Q: Which surface of the VHS1022 protein does this 65-residue minibinder cover?

The target: MFNVQIINARNLAKKGANLVSTAQINNANRETLESVVKLADRAQELYAIVKESEGGEIPANIKSFIRNADNLRKDYSARAIDPAYSRPERATFETLGNDLSVIVRLAAEIK

The starting binder: SSSSSSWAKILERAFFIQMNFLLDEGMSDEEVEAVFRYYRRLFLSRVGSEEEWRRAVRRVRERRR

This is the structural model for those sequences.
Amino acid sequence: MFNVQIINARNLAKKGANLVSTAQINNANRETLESVVKLADRAQELYAIVKESEGGEIPANIKSFIRNADNLRKDYSARAIDPAYSRPERATFETLGNDLSVIVRLAAEIK
Amino acid sequence: SSSSSSWAKILERAFFIQMNFLLDEGMSDEEVEAVFRYYRRLFLSRVGSEEEWRRAVRRVRERRR
Repeated sequence: MFNVQIINARNLAKKGANLVSTAQINNANRETLESVVKLADRAQELYAIVKESEGGEIPANIKSFIRNADNLRKDYSARAIDPAYSRPERATFETLGNDLSVIVRLAAEIK
Repeated sequence: SSSSSSWAKILERAFFIQMNFLLDEGMSDEEVEAVFRYYRRLFLSRVGSEEEWRRAVRRVRERRR
């Protein structure tokens, strides 16, 4: 029998790892990569908690994870239209912002 | 330099995240090897140090144990 919470937490960790790959493939600056890596680390920690409890416990810090992910999404969406960044940089921020929207939605499904 | 050192920490964390995911998902030896080559290339280009790469690999392997 599949446990939906384990599956959702694994998918969240997977999306976090993919976000890191996207940032690296698009040559994101050091600050951006660090922020994305920190978020992905948190997603892996959430997965470990859910997996260790066999899906019986919702991680206490899931709400703070969602808030942090949404704050990054807002920040990158703003940078995507900020003329202080180059055209490739703005495209990178737009892509990361879109990926973060998916991450926020997926994290909200962990219950 | 401090710039190189900062990149080393970020890249090691990124490498750990990718390796942790690959091993947890049971990825093929070819996929794992590709990730190793990719991060080695990044360490050499952004950190400029084979030794930093070797230390990062050692630390990542120890954390997985």

A: It covers a helical face running from target Arg30, past Val37 and Ala17, to Arg10 and Tyr47, mostly with its first helix. All structures and outcomes here are computed predictions, not measurements.

Q: Binder Ser6 rests against target Arg30. What does changing serine 6 to alanine do?

A: It is predicted to be tolerated, with no clear gain. Ala6 keeps that contact, so the hydroxyl seems dispensable. The starting sequence remains the working design.

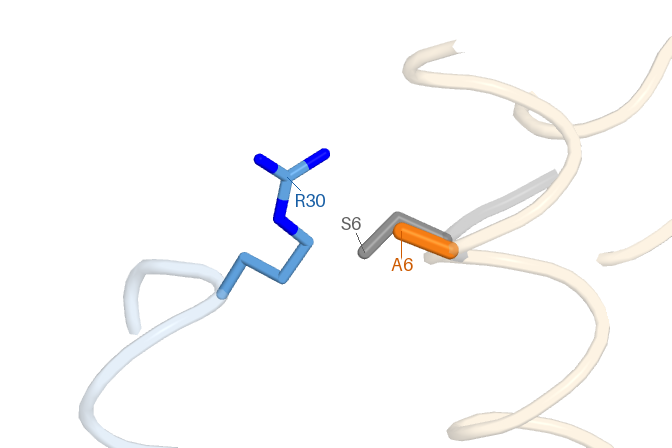
Serine 6 to alanine beside target Arg30, with the old side chain gray, the new one orange and target residues blue. Here and below, any dashes link polar atoms that lie close in one sampled model; the text goes by what most predictions agree on, which may be fewer bonds.

Q: Binder Asp24 forms a salt bridge with target Lys51. What about aspartate 24 to glutamine?

A: The change is computed to be neutral and is not kept. Glutamine packs against target Tyr47 instead, perhaps offsetting the lost charge pair.

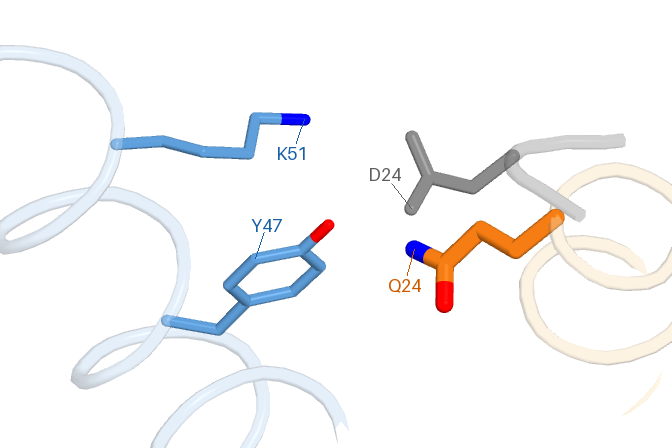
Aspartate 24 to glutamine, with target Tyr47 and Lys51.

Q: The next round pairs isoleucine 10 to phenylalanine with leucine 42 to isoleucine. Ile10 contacts target Arg30, Leu33 and Glu34; Leu42 grazes target Gln24.

A: The pair is predicted to bind far worse, and the binder cannot be placed reliably. The ring may be too bulky, though either change could be responsible.

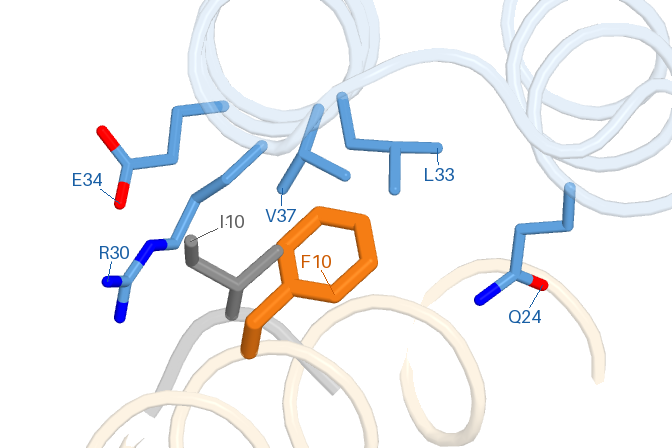
Isoleucine 10 to phenylalanine, with target Arg30, Leu33 and Glu34.

Q: Binder Trp7 lies against target Arg30. How does tryptophan 7 to glutamate fare?

A: It is predicted to diminish binding, leaving the binder's position uncertain. Glutamate could pair with arginine, but apparently cannot replace the broad ring.

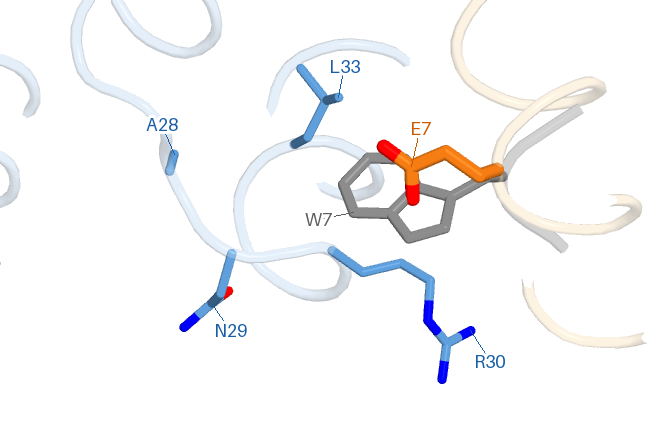
Tryptophan 7 to glutamate, near target Arg30 and Leu33.

Q: And alanine 14 to phenylalanine? Ala14 only brushes target Val20, Gln24 and Val37.

A: That is predicted to be severely damaging, and no dependable arrangement emerges. There is probably too little room for a ring.

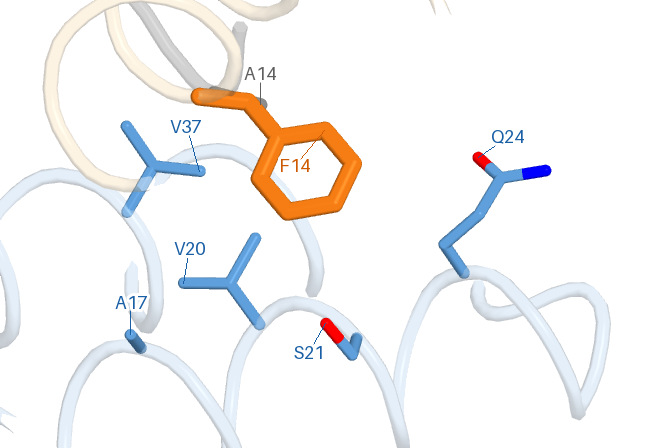
Alanine 14 to phenylalanine, among target Val20, Gln24 and Val37.

Q: What about isoleucine 17 to valine with tyrosine 38 to phenylalanine? Ile17 touches target Ala17, Val37, Ala40, Asp41 and Gln44; Tyr38 touches target Gln24.

A: Predicted binding is about the same, so neither is kept. Val17 loses Val37 but retains a backbone hydrogen bond to Gln44, while Phe38 still meets Gln24. Opposing effects could be hidden here.

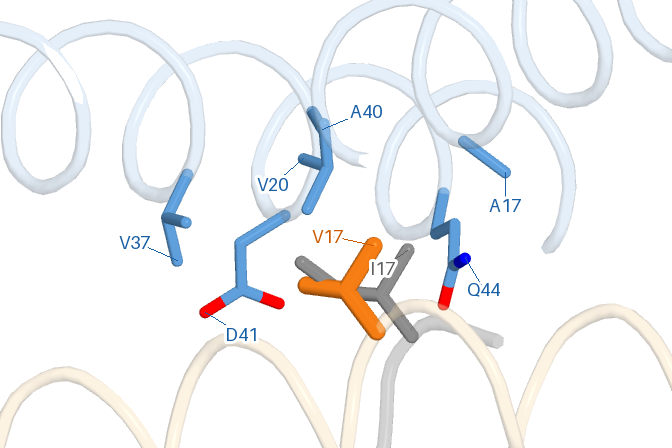
Isoleucine 17 to valine, with target Ala17, Val37, Ala40 and Gln44.

Q: Binder Gln18 hydrogen-bonds to target Ser21 and the backbone of target Ala17. What does glutamine 18 to histidine do?

A: It is predicted to bind better, and His18 enters the working design. The ring preserves those bonds and also packs against target Ala17 and Val20, which likely explains the gain.

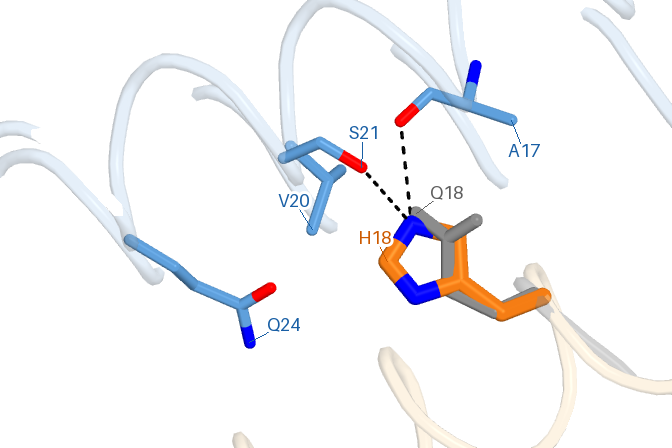
Glutamine 18 to histidine, with target Ala17, Val20 and Ser21.

Q: What about isoleucine 10 to valine, where the isoleucine meets target Arg30, Leu33 and Glu34?

A: This is computed to make little difference, so Ile10 stays. Valine gives up Arg30 but holds Leu33 and Glu34, which seems sufficient.

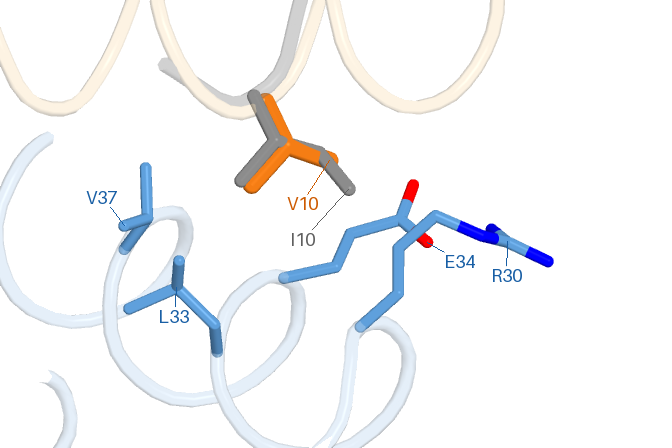
Isoleucine 10 to valine, with target Arg30, Leu33 and Glu34.

Q: Next comes leucine 11 to glutamine with phenylalanine 21 to tyrosine. Leu11 skims target Gln24, and Phe21 leans on target Lys14.

A: The combination is computed to be unfavorable. Gln11 hydrogen-bonds to Gln24, and Tyr21 touches target Lys14 and Ala17, so these contacts don't explain the decline. Partly burying new polar groups may carry a cost.

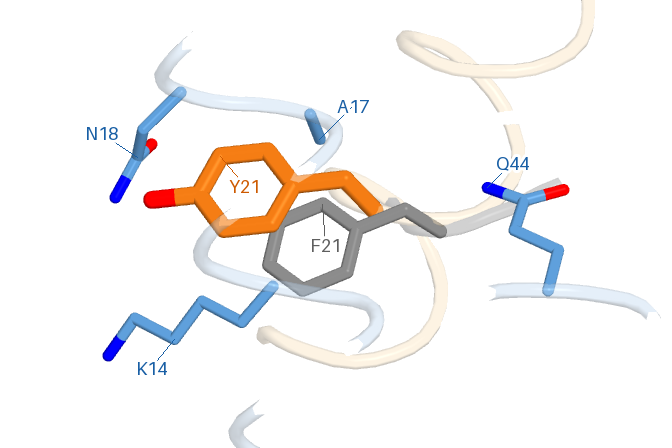
Phenylalanine 21 to tyrosine, beside target Lys14 and Ala17.

Q: And serine 3 to glutamate with aspartate 24 to methionine? Ser3 is now just within reach of target Arg30, as Asp24 is of target Tyr47 and Lys51.

A: Together they are predicted to boost binding, and both are kept. Glu3 hardly meets Arg30, but Met24 packs against target Ala13, Lys14 and Tyr47, with a backbone hydrogen bond to target Arg10. Binder Glu25 also pairs with Lys14. Methionine's flexible, nonpolar chain plausibly helps, though its share isn't isolated.

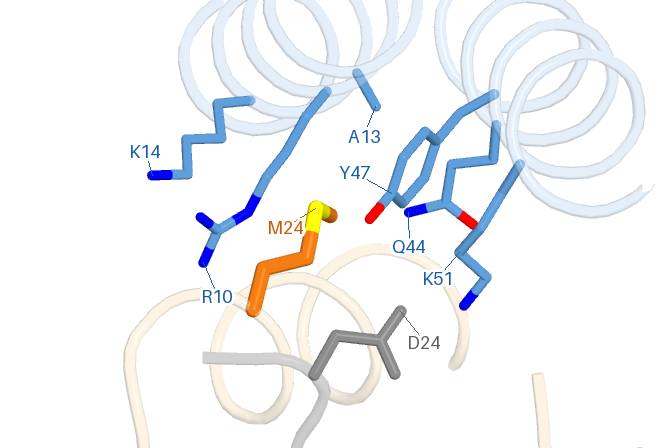
Aspartate 24 to methionine, with target Arg10, Ala13, Lys14 and Tyr47.

Q: With binder Met24 against target Arg10, Ala13, Lys14 and Tyr47, what does methionine 24 to lysine do?

A: The design is predicted to bind worse, so methionine stays. Lysine loses those contacts and sits near target Lys51, where like charges probably repel.

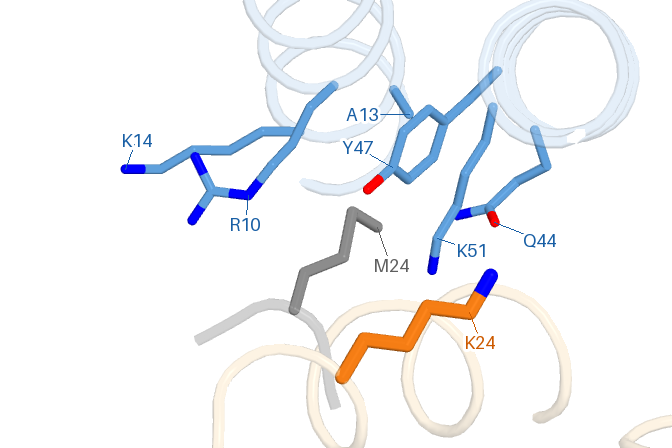
Methionine 24 to lysine, with target Lys14, Tyr47 and Lys51.

Q: Binder His18 currently hydrogen-bonds to target Ser21. What about histidine 18 to valine?

A: It is computed to be highly unfavorable. Valine scarcely reaches target Ala17, Val20 or Ser21 and lacks the polar side chain of glutamine or histidine. Both reach and hydrogen bonding appear to matter.

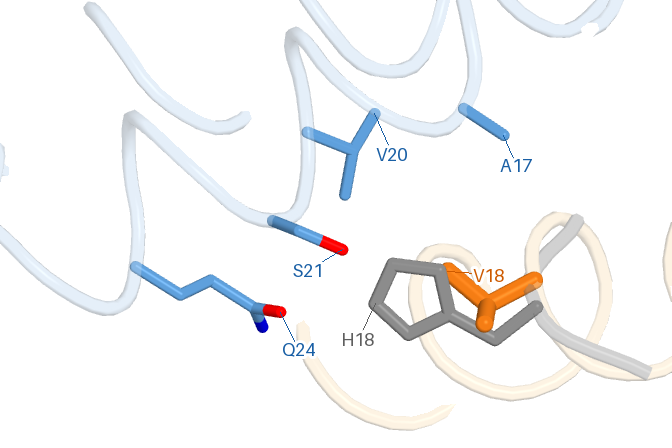
Histidine 18 to valine, with target Ala17, Val20 and Ser21.

Q: What about isoleucine 17 to valine alone? Ile17 still contacts target Ala17, Val37, Ala40, Asp41 and Gln44.

A: It is predicted to be advantageous and joins the working design. Val17 gives up only Val37, while binder Arg13 gains packing on target Lys38 and a salt bridge to Asp41. A smaller residue may let the helix settle better. The earlier neutral round included Phe38 and preceded other changes, which could explain the difference.

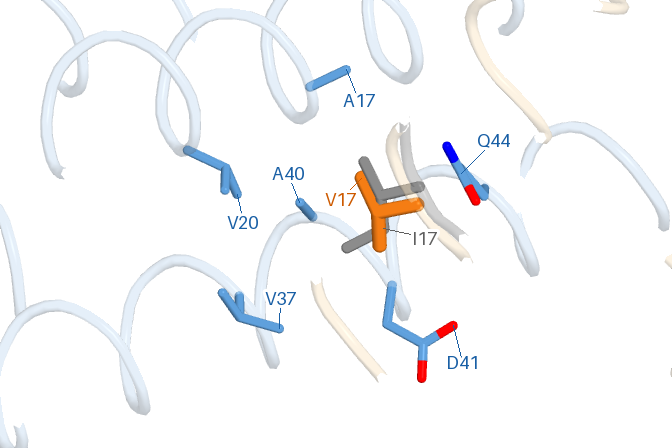
Isoleucine 17 to valine, with target Val37, Ala40, Asp41 and Gln44.

Q: Next is methionine 24 to valine with tyrosine 38 to isoleucine. Met24 meets target Arg10, Ala13 and Tyr47; Tyr38 meets target Gln24.

A: Predicted binding is sharply diminished. Val24 merely grazes target Tyr47 and Lys51, and Ile38 makes no lasting contact. Both replacements may be too short, but their effects can't be separated.

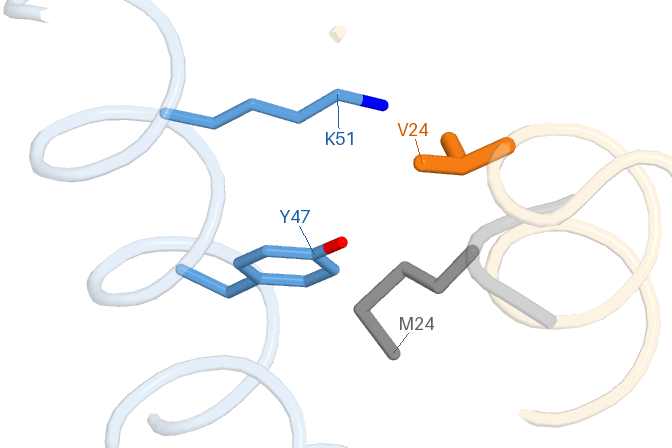
Methionine 24 to valine near target Tyr47 and Lys51, with the old binder overlaid on the new pose.

Q: And valine 17 to alanine? Val17 sits among target Ala17, Ala40, Asp41 and Gln44.

A: This is predicted to bind much worse, with no trustworthy placement. Alanine probably leaves a gap that valine or isoleucine fills.

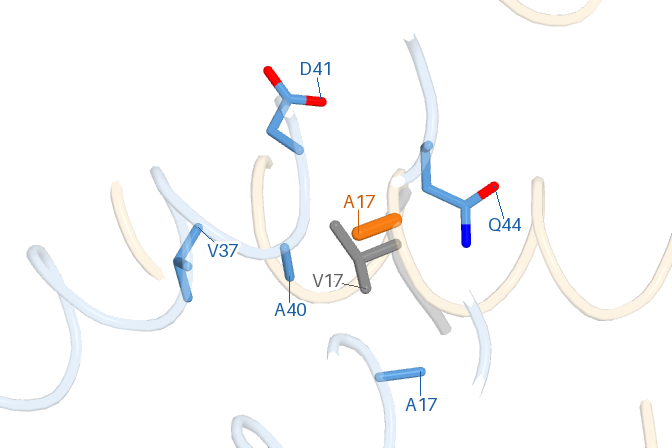
Valine 17 to alanine, with target Ala17, Ala40, Asp41 and Gln44.

Q: What about glutamate 3 to tyrosine with methionine 24 to tyrosine? Glu3 now forms a salt bridge with target Arg30, and Met24 touches target Arg10, Ala13 and Tyr47.

A: The pair is predicted to be very damaging. Tyr3 finds no stable partner, while Tyr24 keeps Arg10 and Tyr47 but loses Ala13. The missing salt bridge, the rigid ring at 24, or both could be responsible.

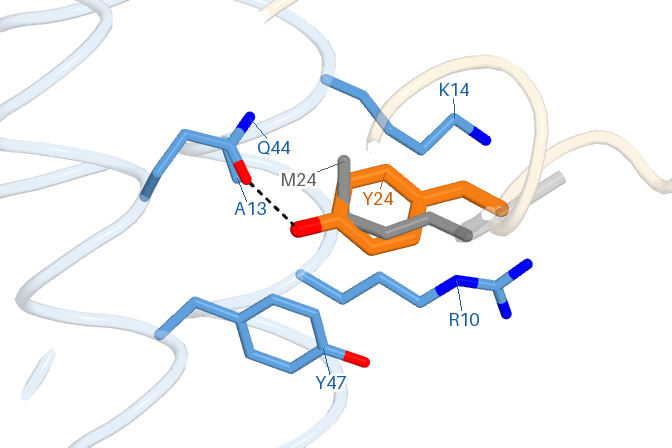
Methionine 24 to tyrosine, with target Arg10, Ala13 and Tyr47.

Q: And serine 6 to alanine with isoleucine 10 to valine? Both old residues touch target Arg30, and Ile10 also meets target Leu33 and Glu34.

A: The pair is computed to be favorable, and both are kept. Ala6 stays against Arg30, and Val10 against Leu33 and Glu34. Elsewhere, binder His18 regains target Ala17 and Val20, and binder Arg65 hydrogen-bonds to the backbone of target Asp41. Each change was neutral alone in earlier designs, so the gain may depend on their pairing or on intervening changes.

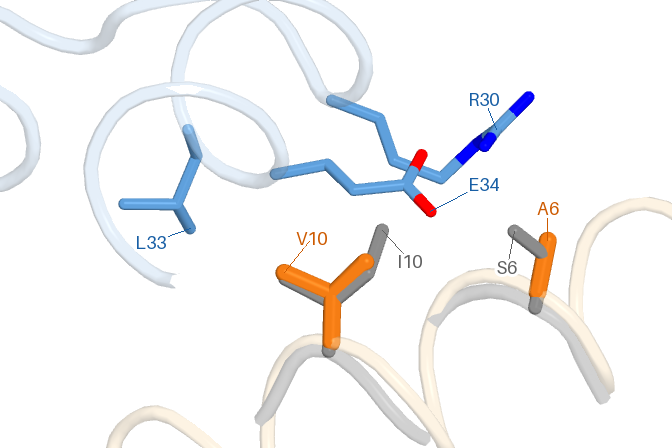
Serine 6 to alanine and isoleucine 10 to valine, with target Arg30, Leu33 and Glu34.

Q: Which design is best overall?

A: The one carrying Glu3, Ala6, Val10, Val17, His18 and Met24. It is predicted to bind far better than the start, with a confidently modelled interface.

Its sequence: SSESSAWAKVLERAFFVHMNFLLMEGMSDEEVEAVFRYYRRLFLSRVGSEEEWRRAVRRVRERRR

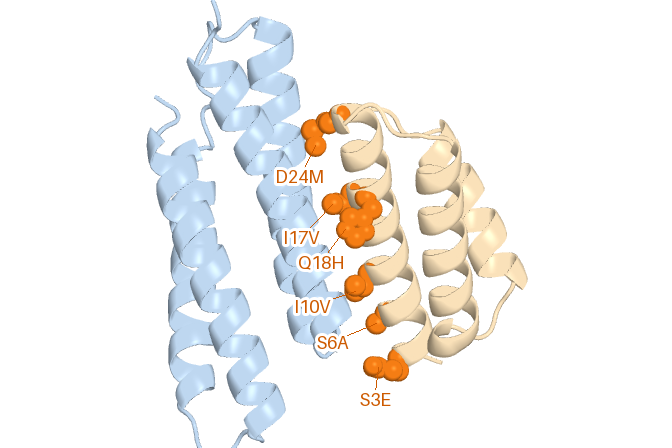
The final complex, with the target pale blue, the binder pale orange and side chains differing from the start as orange spheres.

Q: What does this target want from a binder?

A: The predictions favor compact nonpolar residues along the binder's first helix: Val10 against target Leu33 and Glu34, Ala14 against target Val37, and Val17 against target Ala17 and Ala40. Binder position 18 suits a polar ring reaching target Ser21, and position 24 a flexible, uncharged chain reaching target Ala13 and Tyr47. Binder Trp7 and Phe21 cover target Arg30 and Lys14, respectively.

Around these, binder Glu3 pairs with target Arg30, binder Glu25 with target Arg10 and Lys14, and binder Arg13, Arg63 and Arg65 with target Asp41, though none of these is changed in isolation.

The predictions argue against glutamate at binder position 7, a bulky ring at 14, alanine at 17, valine at 18 and positive charge at 24. Phenylalanine at 10 and valine or tyrosine at 24 are also suspect, but appear only in paired changes.